User: The target is YrrB, a bacterial TPR repeat protein, and the binder is an antibody Fv.

Target: MESFEELVSRGEEALAQGAWHRAEECFRDAVALRPTSAHAHSRLGVALARQGRYEEALASFREALQLDPLYAPAYCNIGTVHGERGELEEAVRAYRKALELDPDYAVAHQNLAAVYKRLGRYEEFVRHMKRATRLAARGPRVAGRPGCLVTLLAAGAFLWWGR

Starting design: VH: QVQLVQSGAEVKKPGASVKVSCKASGYTFTYYKMVWVRQAPGQGLEWMGDLYPVDNKTFYSENFKGRVTMTRDTSTSTVYMELSSLRSEDTAVYYCARIGLPYPGIQHWGQGTLVTVSS VL: DIQMTQSPSSLSASVGDRVTITCQASQDIFDLLSWYQQKPGKAPKLLIYYAANLKDGVPSRFSGSGSGQDYTLTISSLQPEDFATYYCLQGYGYSRTFGQGTKLEIK

A model of the two together, with the target as the first chain:
């Protein structure tokens, strides 16, 4: 029998390899084994979002919030799904909540900046891009937590993330 | 087929305790959280607490602080709600229910258990 | 804790009418809101989850809308079986809160 930790690890490997359906299967099994894990629900949502299954992804992220309303990656991922769907004001609201919980969440700054640019809110765009850049310069450990999808709007800026 | 079957009606005196059971069938018991909700006669619905059968983690409403205990027995797929120090305003129908994906709302309810508190 | 204010508390309407019921949360609940129908002597029945998603088997005359703090249940053309009491439920965070209920009566 695979443990919860082994299932999550295999799901993460599958996500890294672009095997979205295999990642989904692993994370569904993890949720079934430990339904109180906000992390597992959020990671299931990421696998679903990668497949373009946005309503199912949002349901998983919202379940993570129901379990832990202080879980910043879920808000960030909700923002990303809204941004991908063109629901820009909803994206701003969700990313701002993620940043309220974790002000040094570099991916949330990066993604929010991209949304502000699309809204024509250029002062906010610059502010958040400067913050994301400053956080990325601190290195991977300080740049914010993994677990939030970078929007397609900000895909180029994602490269600051790792090095 | 999901079924939640609750224990029968009870009549209690003020100051007593009541323990209502809810037997689940038709699904994997530990995969879904259980919720208890009550409704006094002519009144609205009131959430009492959540229980996670997998590890017995519970979250209780502040309104029942210190009076409610929720437990489960995985071998019989049964959850229990015990309410102590009963008062007349605790007269209500008590429901157990299941929530979880794909319908994260409360979609499966027990038949309800009337608890009457009278002197 | 999150307060839910549901209005109106009661409503008289005729078959065929369009009916709206609102719930307001004391803070953003990120669409973690569901709607229930309850008939006398029966357990509540789930209609809408995540603010706007219709549960399978619920008639399409029911719809949900809203976001943030403000949510609405709409019945587009009232049927005789729709006379019941309706509740919203928020599930954001570690607690749940029902609205006070809306009793929908035949005029």
């Amino acid at each position: 029998m695979e443990s919860f930790e082994e299932l999550v690890s295999r799901g993460e490997e599958a996500l890294a390899q672009g095997a979205w359906h295999r990642a989904e299967e692993c994370f569904r099994d993890a949720v079934a084994l430990r339904p109180t894990s906000a992390h597992a629900h959020s990671r299931l949502g990421v696998a679903l979002a990668r497949q373009g299954r946005y309503e199912e992804a949002l349901a998983s992220f919202r379940e993570a919030l129901q379990l832990d309303p202080l879980y910043a990656p879920a808000y960030c991922n909700i923002g990303t799904v809204h941004g991908e769907r063109g629901e820009l004001e909803e994206a701003v609201r969700a990313y701002r909540k993620a940043l309220e919980l974790d002000p040094d969440y570099a991916v949330a700054h990066q993604n929010l900046a991209a949304v502000y640019k699309r809204l024509g809110r250029y002062e906010e765009f610059v502010r958040h891009m400067k913050r994301a850049t400053r956080l990325a310069a601190r290195g991977p450990r300080v740049a914010g937590r993994p677990g939030c999808l970078v929007t397609l709007l900000a895909a180029g800026a994602f490269l600051w993330w790792g090095r | 087929q999901v079924q939640l079957v609750q224990s029968g009606a009870e009549v209690k005196k003020p100051g007593a305790s009541v323990k209502v059971s809810c037997k689940a069938s038709g699904y994997t018991f530990t995969y879904y959280k259980m919720v208890w909700v009550r409704q006094a006669p002519g009144q609205g619905l009131e959430w009492m607490g959540d229980l996670y059968p997998v590890d017995n983690k519970t979250f209780y409403s502040e309104n029942f602080k210190g009076r409610v205990t929720m437990t489960r027995d995985t071998s019989t797929s049964t959850v229990y709600m015990e309410l102590s120090s009963l008062r007349s305003e605790d007269t209500a129908v008590y429901y157990c229910a299941r929530i979880g994906l794909p319908y994260p709302g409360i979609q499966h309810w027990g038949q309800g258990t009337l608890v009457t508190v009278s002197s | 804790d999150i307060q839910m204010t549901q209005s109106p508390s009661s409503l008289s309407a005729s078959v065929g009418d369009r009916v709206t019921i609102t719930c307001q949360a004391s803070q953003d609940i990120f669409d973690l809101l569901s709607w229930y129908q309850q008939k006398p002597g029966k357990a509540p029945k789930l209609l809408i989850y995540y603010a706007a998603n219709l549960k399978d088997g619920v008639p399409s005359r029911f719809s949900g809308s809203g976001s943030g703090q403000d949510y609405t249940l709409t019945i587009s053309s009232l049927q005789p079986e729709d006379f019941a009491t309706y509740y919203c439920l928020q599930g954001y965070g570690y607690s749940r809160t029902f609205g006070q209920g809306t009793k929908l009566e035949i005029k």

How does this design sit on the target?

Advisor: It has no dependable predicted placement, so no contacts can be assigned. Every structure and binding effect here is computed, not measured. Residues are numbered sequentially along each chain, and the best design so far serves as the baseline.

User: The first mutant combines heavy K33→R in CDR-H1 with light R96→Y in CDR-L3. Is binding tightened or loosened?

Advisor: Loosened, by the prediction. The mutant has no reliable placement either, so contacts cannot explain the decline. Neither edit is kept.

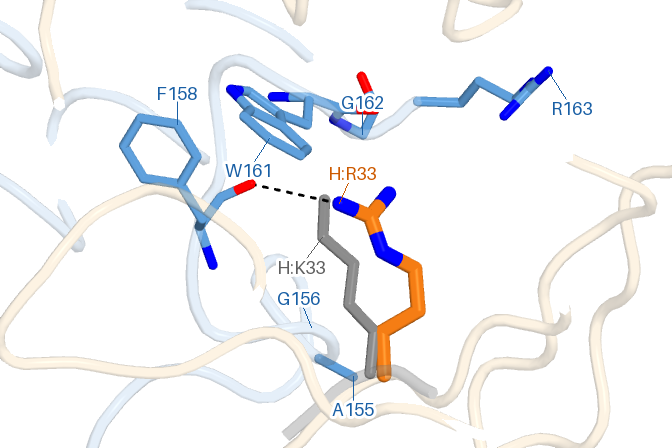
Heavy K33→R near target F158, W161 and R163, with the old binder overlaid on the new pose; close-ups show the old side chain gray, the new orange and target residues blue. In every panel, a dashed line is a polar contact in that particular model; a bond that most other predictions lack is treated as absent in the text.

User: Do light D28→Q and L32→V, both in CDR-L1, help or hurt?

Advisor: They hurt predicted binding. One removes a charge and the other shortens a hydrophobic side chain, but with the pose still uncertain, the cause is unknown. The starting design remains the baseline.

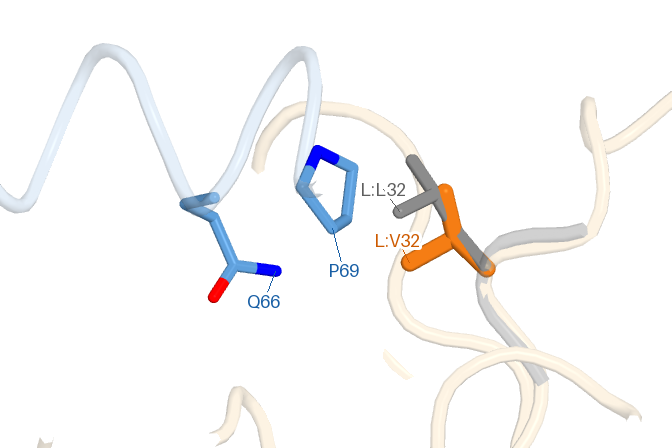
Light L32→V with target Q66 and P69, the old binder overlaid on the new pose.

User: Does light D28→Y with light Y94→W weaken the interaction?

Advisor: Yes, the modelled interaction weakens. The added aromatic bulk yields no settled pose to interpret, and both edits are dropped.

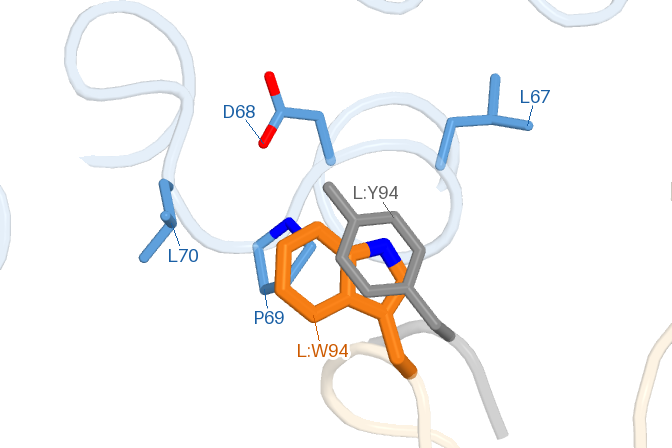
Light Y94→W with target L67, D68, P69 and L70.

User: Heavy Y31 and light F30 likewise have no assignable contacts. Up, down or flat: binding after heavy Y31→K and light F30→W?

Advisor: Up, and by a lot, in the prediction. A definite pose appears, with light W30 against target L65, Y75, R93, A94 and K97, while heavy K31 makes no lasting contact. The broad indole plausibly suits this helical surface, covering hydrophobic groups and the aliphatic stems of arginine and lysine. That suggests an anchor, though the edits' contributions are not separated. This mutant becomes the baseline.

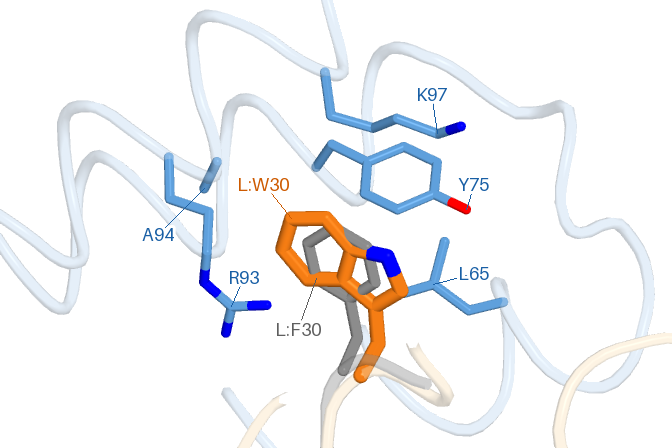
Light F30→W with target L65, Y75, R93, A94 and K97.

User: Heavy L101, in CDR-H3, has no consistent contact with the target. Is L101→I an upgrade over the baseline?

Advisor: Yes, a large predicted upgrade. Heavy I101 only grazes target V31, P35, H41 and E63, but heavy Y52 now rests on target P35 and hydrogen-bonds to target E63, and heavy P102 meets target A59. Isoleucine branches closer to the backbone, which may shape the loop so that the surrounding residues seat better. The edit carries forward.

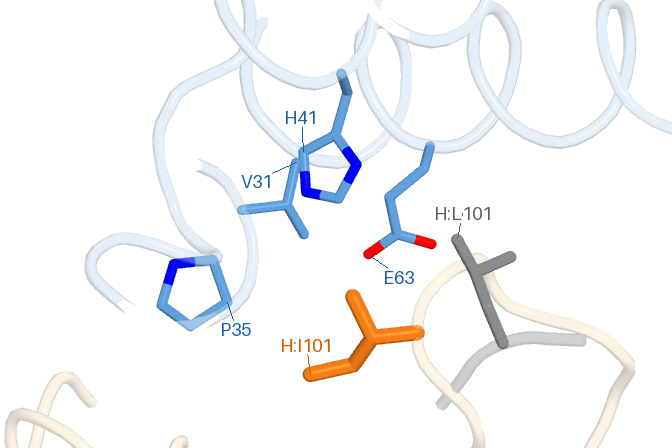
Heavy L101→I with target V31, P35, H41 and E63.

User: Light W30 covers the patch around target Y75, and light G93 has a backbone-to-backbone hydrogen bond with target L65. Good or bad for binding: light W30→R with G93→Y?

Advisor: Bad, with a steep predicted drop and no trustworthy pose. Arginine would bring positive charge beside target R93 and K97, and tyrosine may crowd a close backbone approach. Either could be responsible, and the baseline stands.

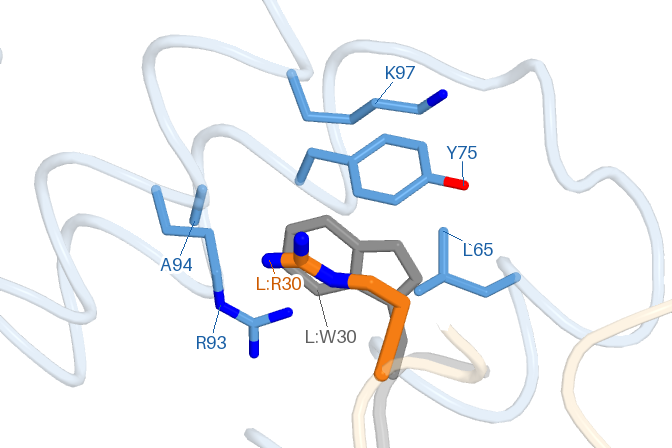
Light W30→R with target L65, Y75, R93, A94 and K97, the mutant overlaid on the earlier pose.

User: Light Y92, in CDR-L3, lies against target L65 and P69 and hydrogen-bonds to target Y75. With Y92→V, is binding tightened or loosened?

Advisor: Greatly loosened, the prediction says. Valine merely brushes target L65, Q66 and P69. Light G93 gains a backbone bond with target Q66, but heavy Y52 and Y103 lose their hydrogen bonds to target E63, and heavy Y103 leaves target Q66. The tyrosine's reach and hydroxyl seem to steady both chains, so it stays.

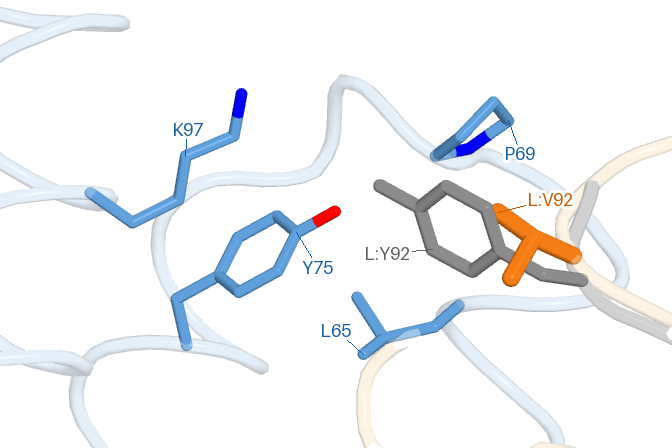
Light Y92→V with target L65, P69, Y75 and K97.

User: Heavy N56, in CDR-H2, has no regular target contact. Does heavy N56→G help or hurt alongside Y92→F at that same light-chain tyrosine?

Advisor: The pair hurts computed binding and is dropped. Heavy G56 makes no steady contact either. Light F92 keeps target P69 but loses L65 and the bond to Y75, while heavy Y103 comes off target Q66. The missing hydroxyl is a likely cause, although glycine's flexibility could contribute.

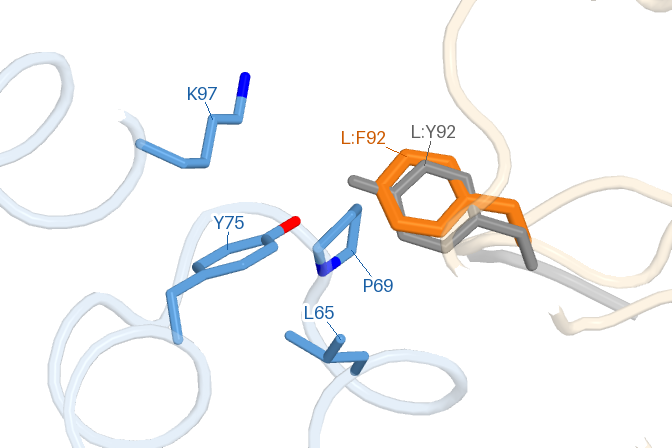
Light Y92→F with target L65, P69, Y75 and K97.

User: Light D28 forms a salt bridge with target R93, and light Y50, in CDR-L2, rests on target A59 and R62. Do light D28→V and Y50→W weaken the interaction?

Advisor: Yes, the predicted interaction weakens sharply. Light V28 has no charge to pair with target R93 and hardly reaches it, while light W50 keeps the tyrosine's partners. The lost salt bridge is the visible suspect, but the larger ring isn't cleared. Neither edit stays.

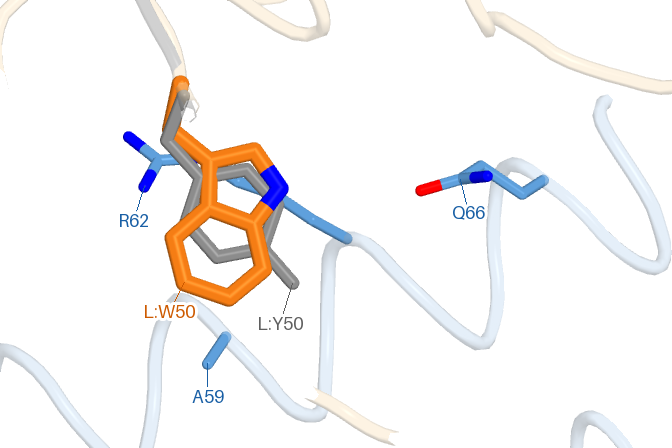
Light Y50→W with target A59, R62 and Q66.

User: The backbone of light G91 hydrogen-bonds to target Q66. Up, down or flat: binding after light G91→L, with light Y50→R at the target A59 and R62 contact?

Advisor: Far down in the prediction, and the pose becomes uncertain. The new arginine might repel target R62, and leucine may not fit where glycine lets the backbone approach. The baseline is unchanged.

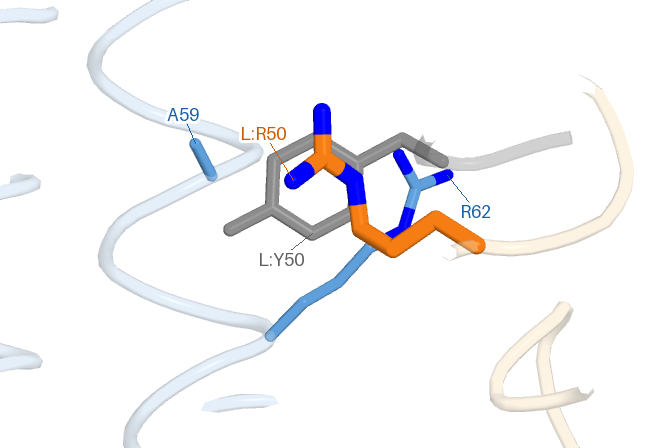
Light Y50→R with target A59 and R62.

User: Back to light W30 on the target Y75 patch and light G93 bonded to target L65. Is light W30→Y with G93→D an upgrade?

Advisor: No, it's a large predicted downgrade, and the binder shifts. Light Y30 lands on target L58 and H82, and light D93 just skims target R62. Heavy K31, D55 and K57 pick up target A32, T36 and L67 respectively, but heavy P102 and Y103 lose their hold around target E63 and Q66. A smaller ring, a charge replacing glycine, or both may unseat the antibody. The baseline holds.

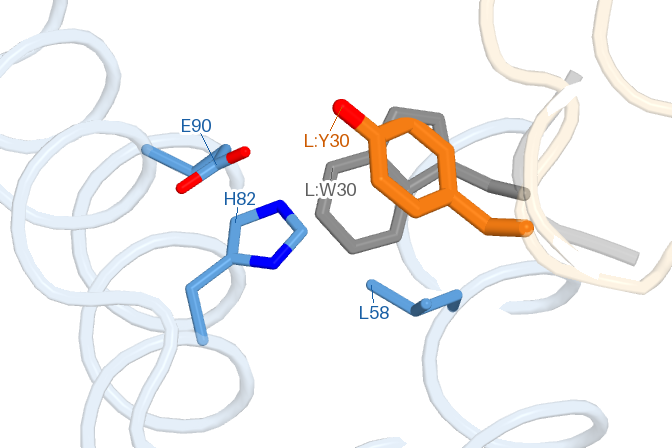
Light W30→Y with target L58, H82 and E90, the old binder overlaid on the new pose.

User: Heavy Y103 bonds to target E63 through its backbone and leans on target Q66, and light Y92 bonds to target Y75. Good or bad for binding: heavy Y103→R with light Y92→F?

Advisor: Very bad, as modelled. Despite its opposite charge, heavy R103 scarcely contacts target E63. Light F92 retains target L65 and P69 without the hydrogen bond. The drop exceeds that of the earlier phenylalanine mutant, hinting that heavy Y103 matters too. Both tyrosines stay.

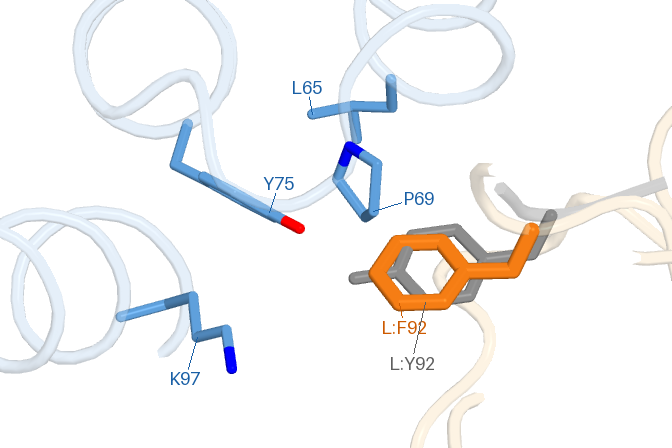
Light Y92→F with target L65, P69, Y75 and K97.

User: With heavy Y103→P at the target E63 and Q66 contact, and light D28→E at the target R93 salt bridge, is binding tightened or loosened?

Advisor: Much loosened, by the look of the prediction. Light E28 preserves the bridge, but heavy P103 has no stable contact, and heavy P102 loses target A59 and E63. Proline lacks both an aromatic ring and a backbone NH, so a disturbed CDR-H3 is the likelier cause. The mutant is set aside.

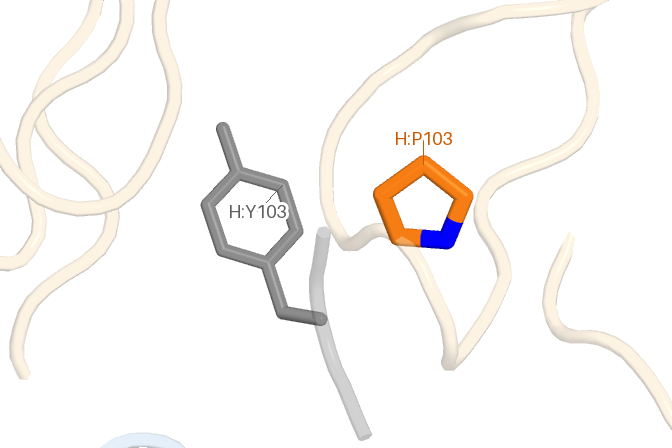
Heavy Y103→P, the old binder overlaid on the new pose, with no target residue near enough to draw.

User: In the baseline, heavy K33 forms a salt bridge with target E63, and heavy P104 has no persistent contact. Do heavy K33→R and P104→S help or hurt?

Advisor: They help predicted binding, and both carry forward. Heavy R33 keeps the bridge and adds a hydrogen bond to target Q66, probably because its guanidinium can serve several acceptors. Heavy S104 still has no steady contact, and light G93 loses its bond to target L65. The arginine also appears in the first mutant, which has no settled pose, so any benefit may depend on context, and serine may share the credit.

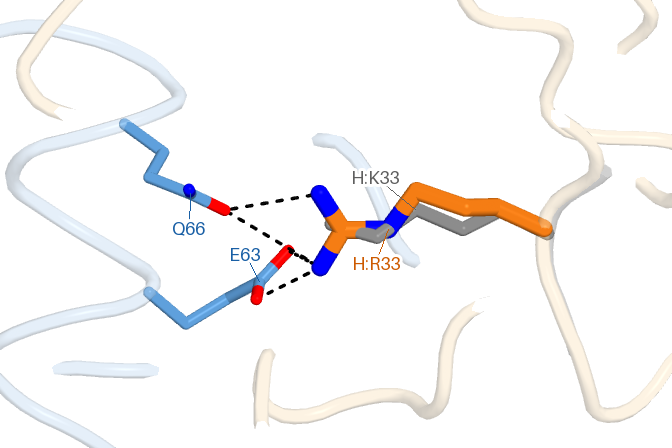
Heavy K33→R with target E63 and Q66.

User: Light W30 still spans the target Y75 patch, and light G91 bonds to target Q66. Do light W30→Y and G91→T weaken the interaction?

Advisor: Yes, markedly, in the prediction. Light Y30 keeps target L65, Y75 and K97 but loses R93 and A94. Light T91 bonds to target Q66, while heavy R33 no longer does. Heavy I101 gains target P35 and light G93 regains its bond to target L65, without making up the loss. Reduced ring coverage and crowding near target Q66 are both plausible causes, and neither edit is kept.

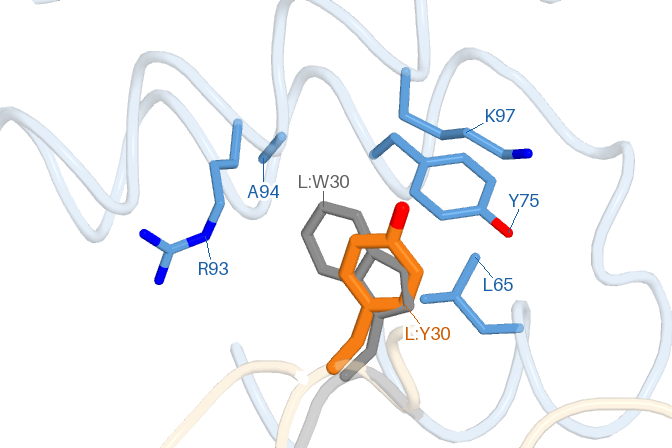
Light W30→Y with target L65, Y75, R93, A94 and K97.

User: Which design is best overall, and what does this target want?

Advisor: The best carries heavy Y31→K, K33→R, L101→I and P104→S, plus light F30→W. It has a confident modelled interface and far better predicted binding than the start.

Final design: VH: QVQLVQSGAEVKKPGASVKVSCKASGYTFTKYRMVWVRQAPGQGLEWMGDLYPVDNKTFYSENFKGRVTMTRDTSTSTVYMELSSLRSEDTAVYYCARIGIPYSGIQHWGQGTLVTVSS VL: DIQMTQSPSSLSASVGDRVTITCQASQDIWDLLSWYQQKPGKAPKLLIYYAANLKDGVPSRFSGSGSGQDYTLTISSLQPEDFATYYCLQGYGYSRTFGQGTKLEIK

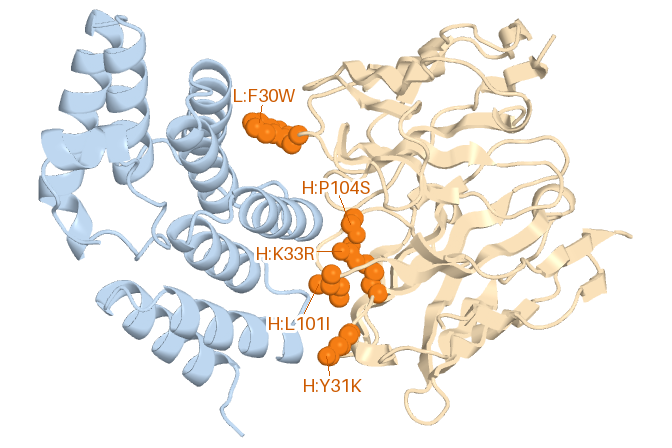
The final complex, with the target pale blue, the binder pale orange and side chains that differ from the start as orange spheres.

The predictions favor a broad ring, light W30, on the target L65, Y75, R93, A94 and K97 patch, and a ring with a hydroxyl, light Y92, bonding to target Y75. Target E63 and Q66 form a polar hub served by heavy R33, the hydroxyl of heavy Y52, and the backbones of heavy Y103 and light G91. Isoleucine at heavy 101 appears to support this arrangement indirectly.

Around that core, they favor acids at light 28 and 31 facing target R93 and R62, with light L32 and Y50 also against target R62. Heavy Y52, V54, D55 and K57 cover the loop at target P35 and T36, and light Y94 covers target D68 and P69.

They disfavor shrinking light Y92 and, on evidence from paired edits only, removing its hydroxyl, replacing light W30 or heavy Y103, neutralizing light D28, putting arginine beside the target's basic residues, or adding side chains at light G91 and G93.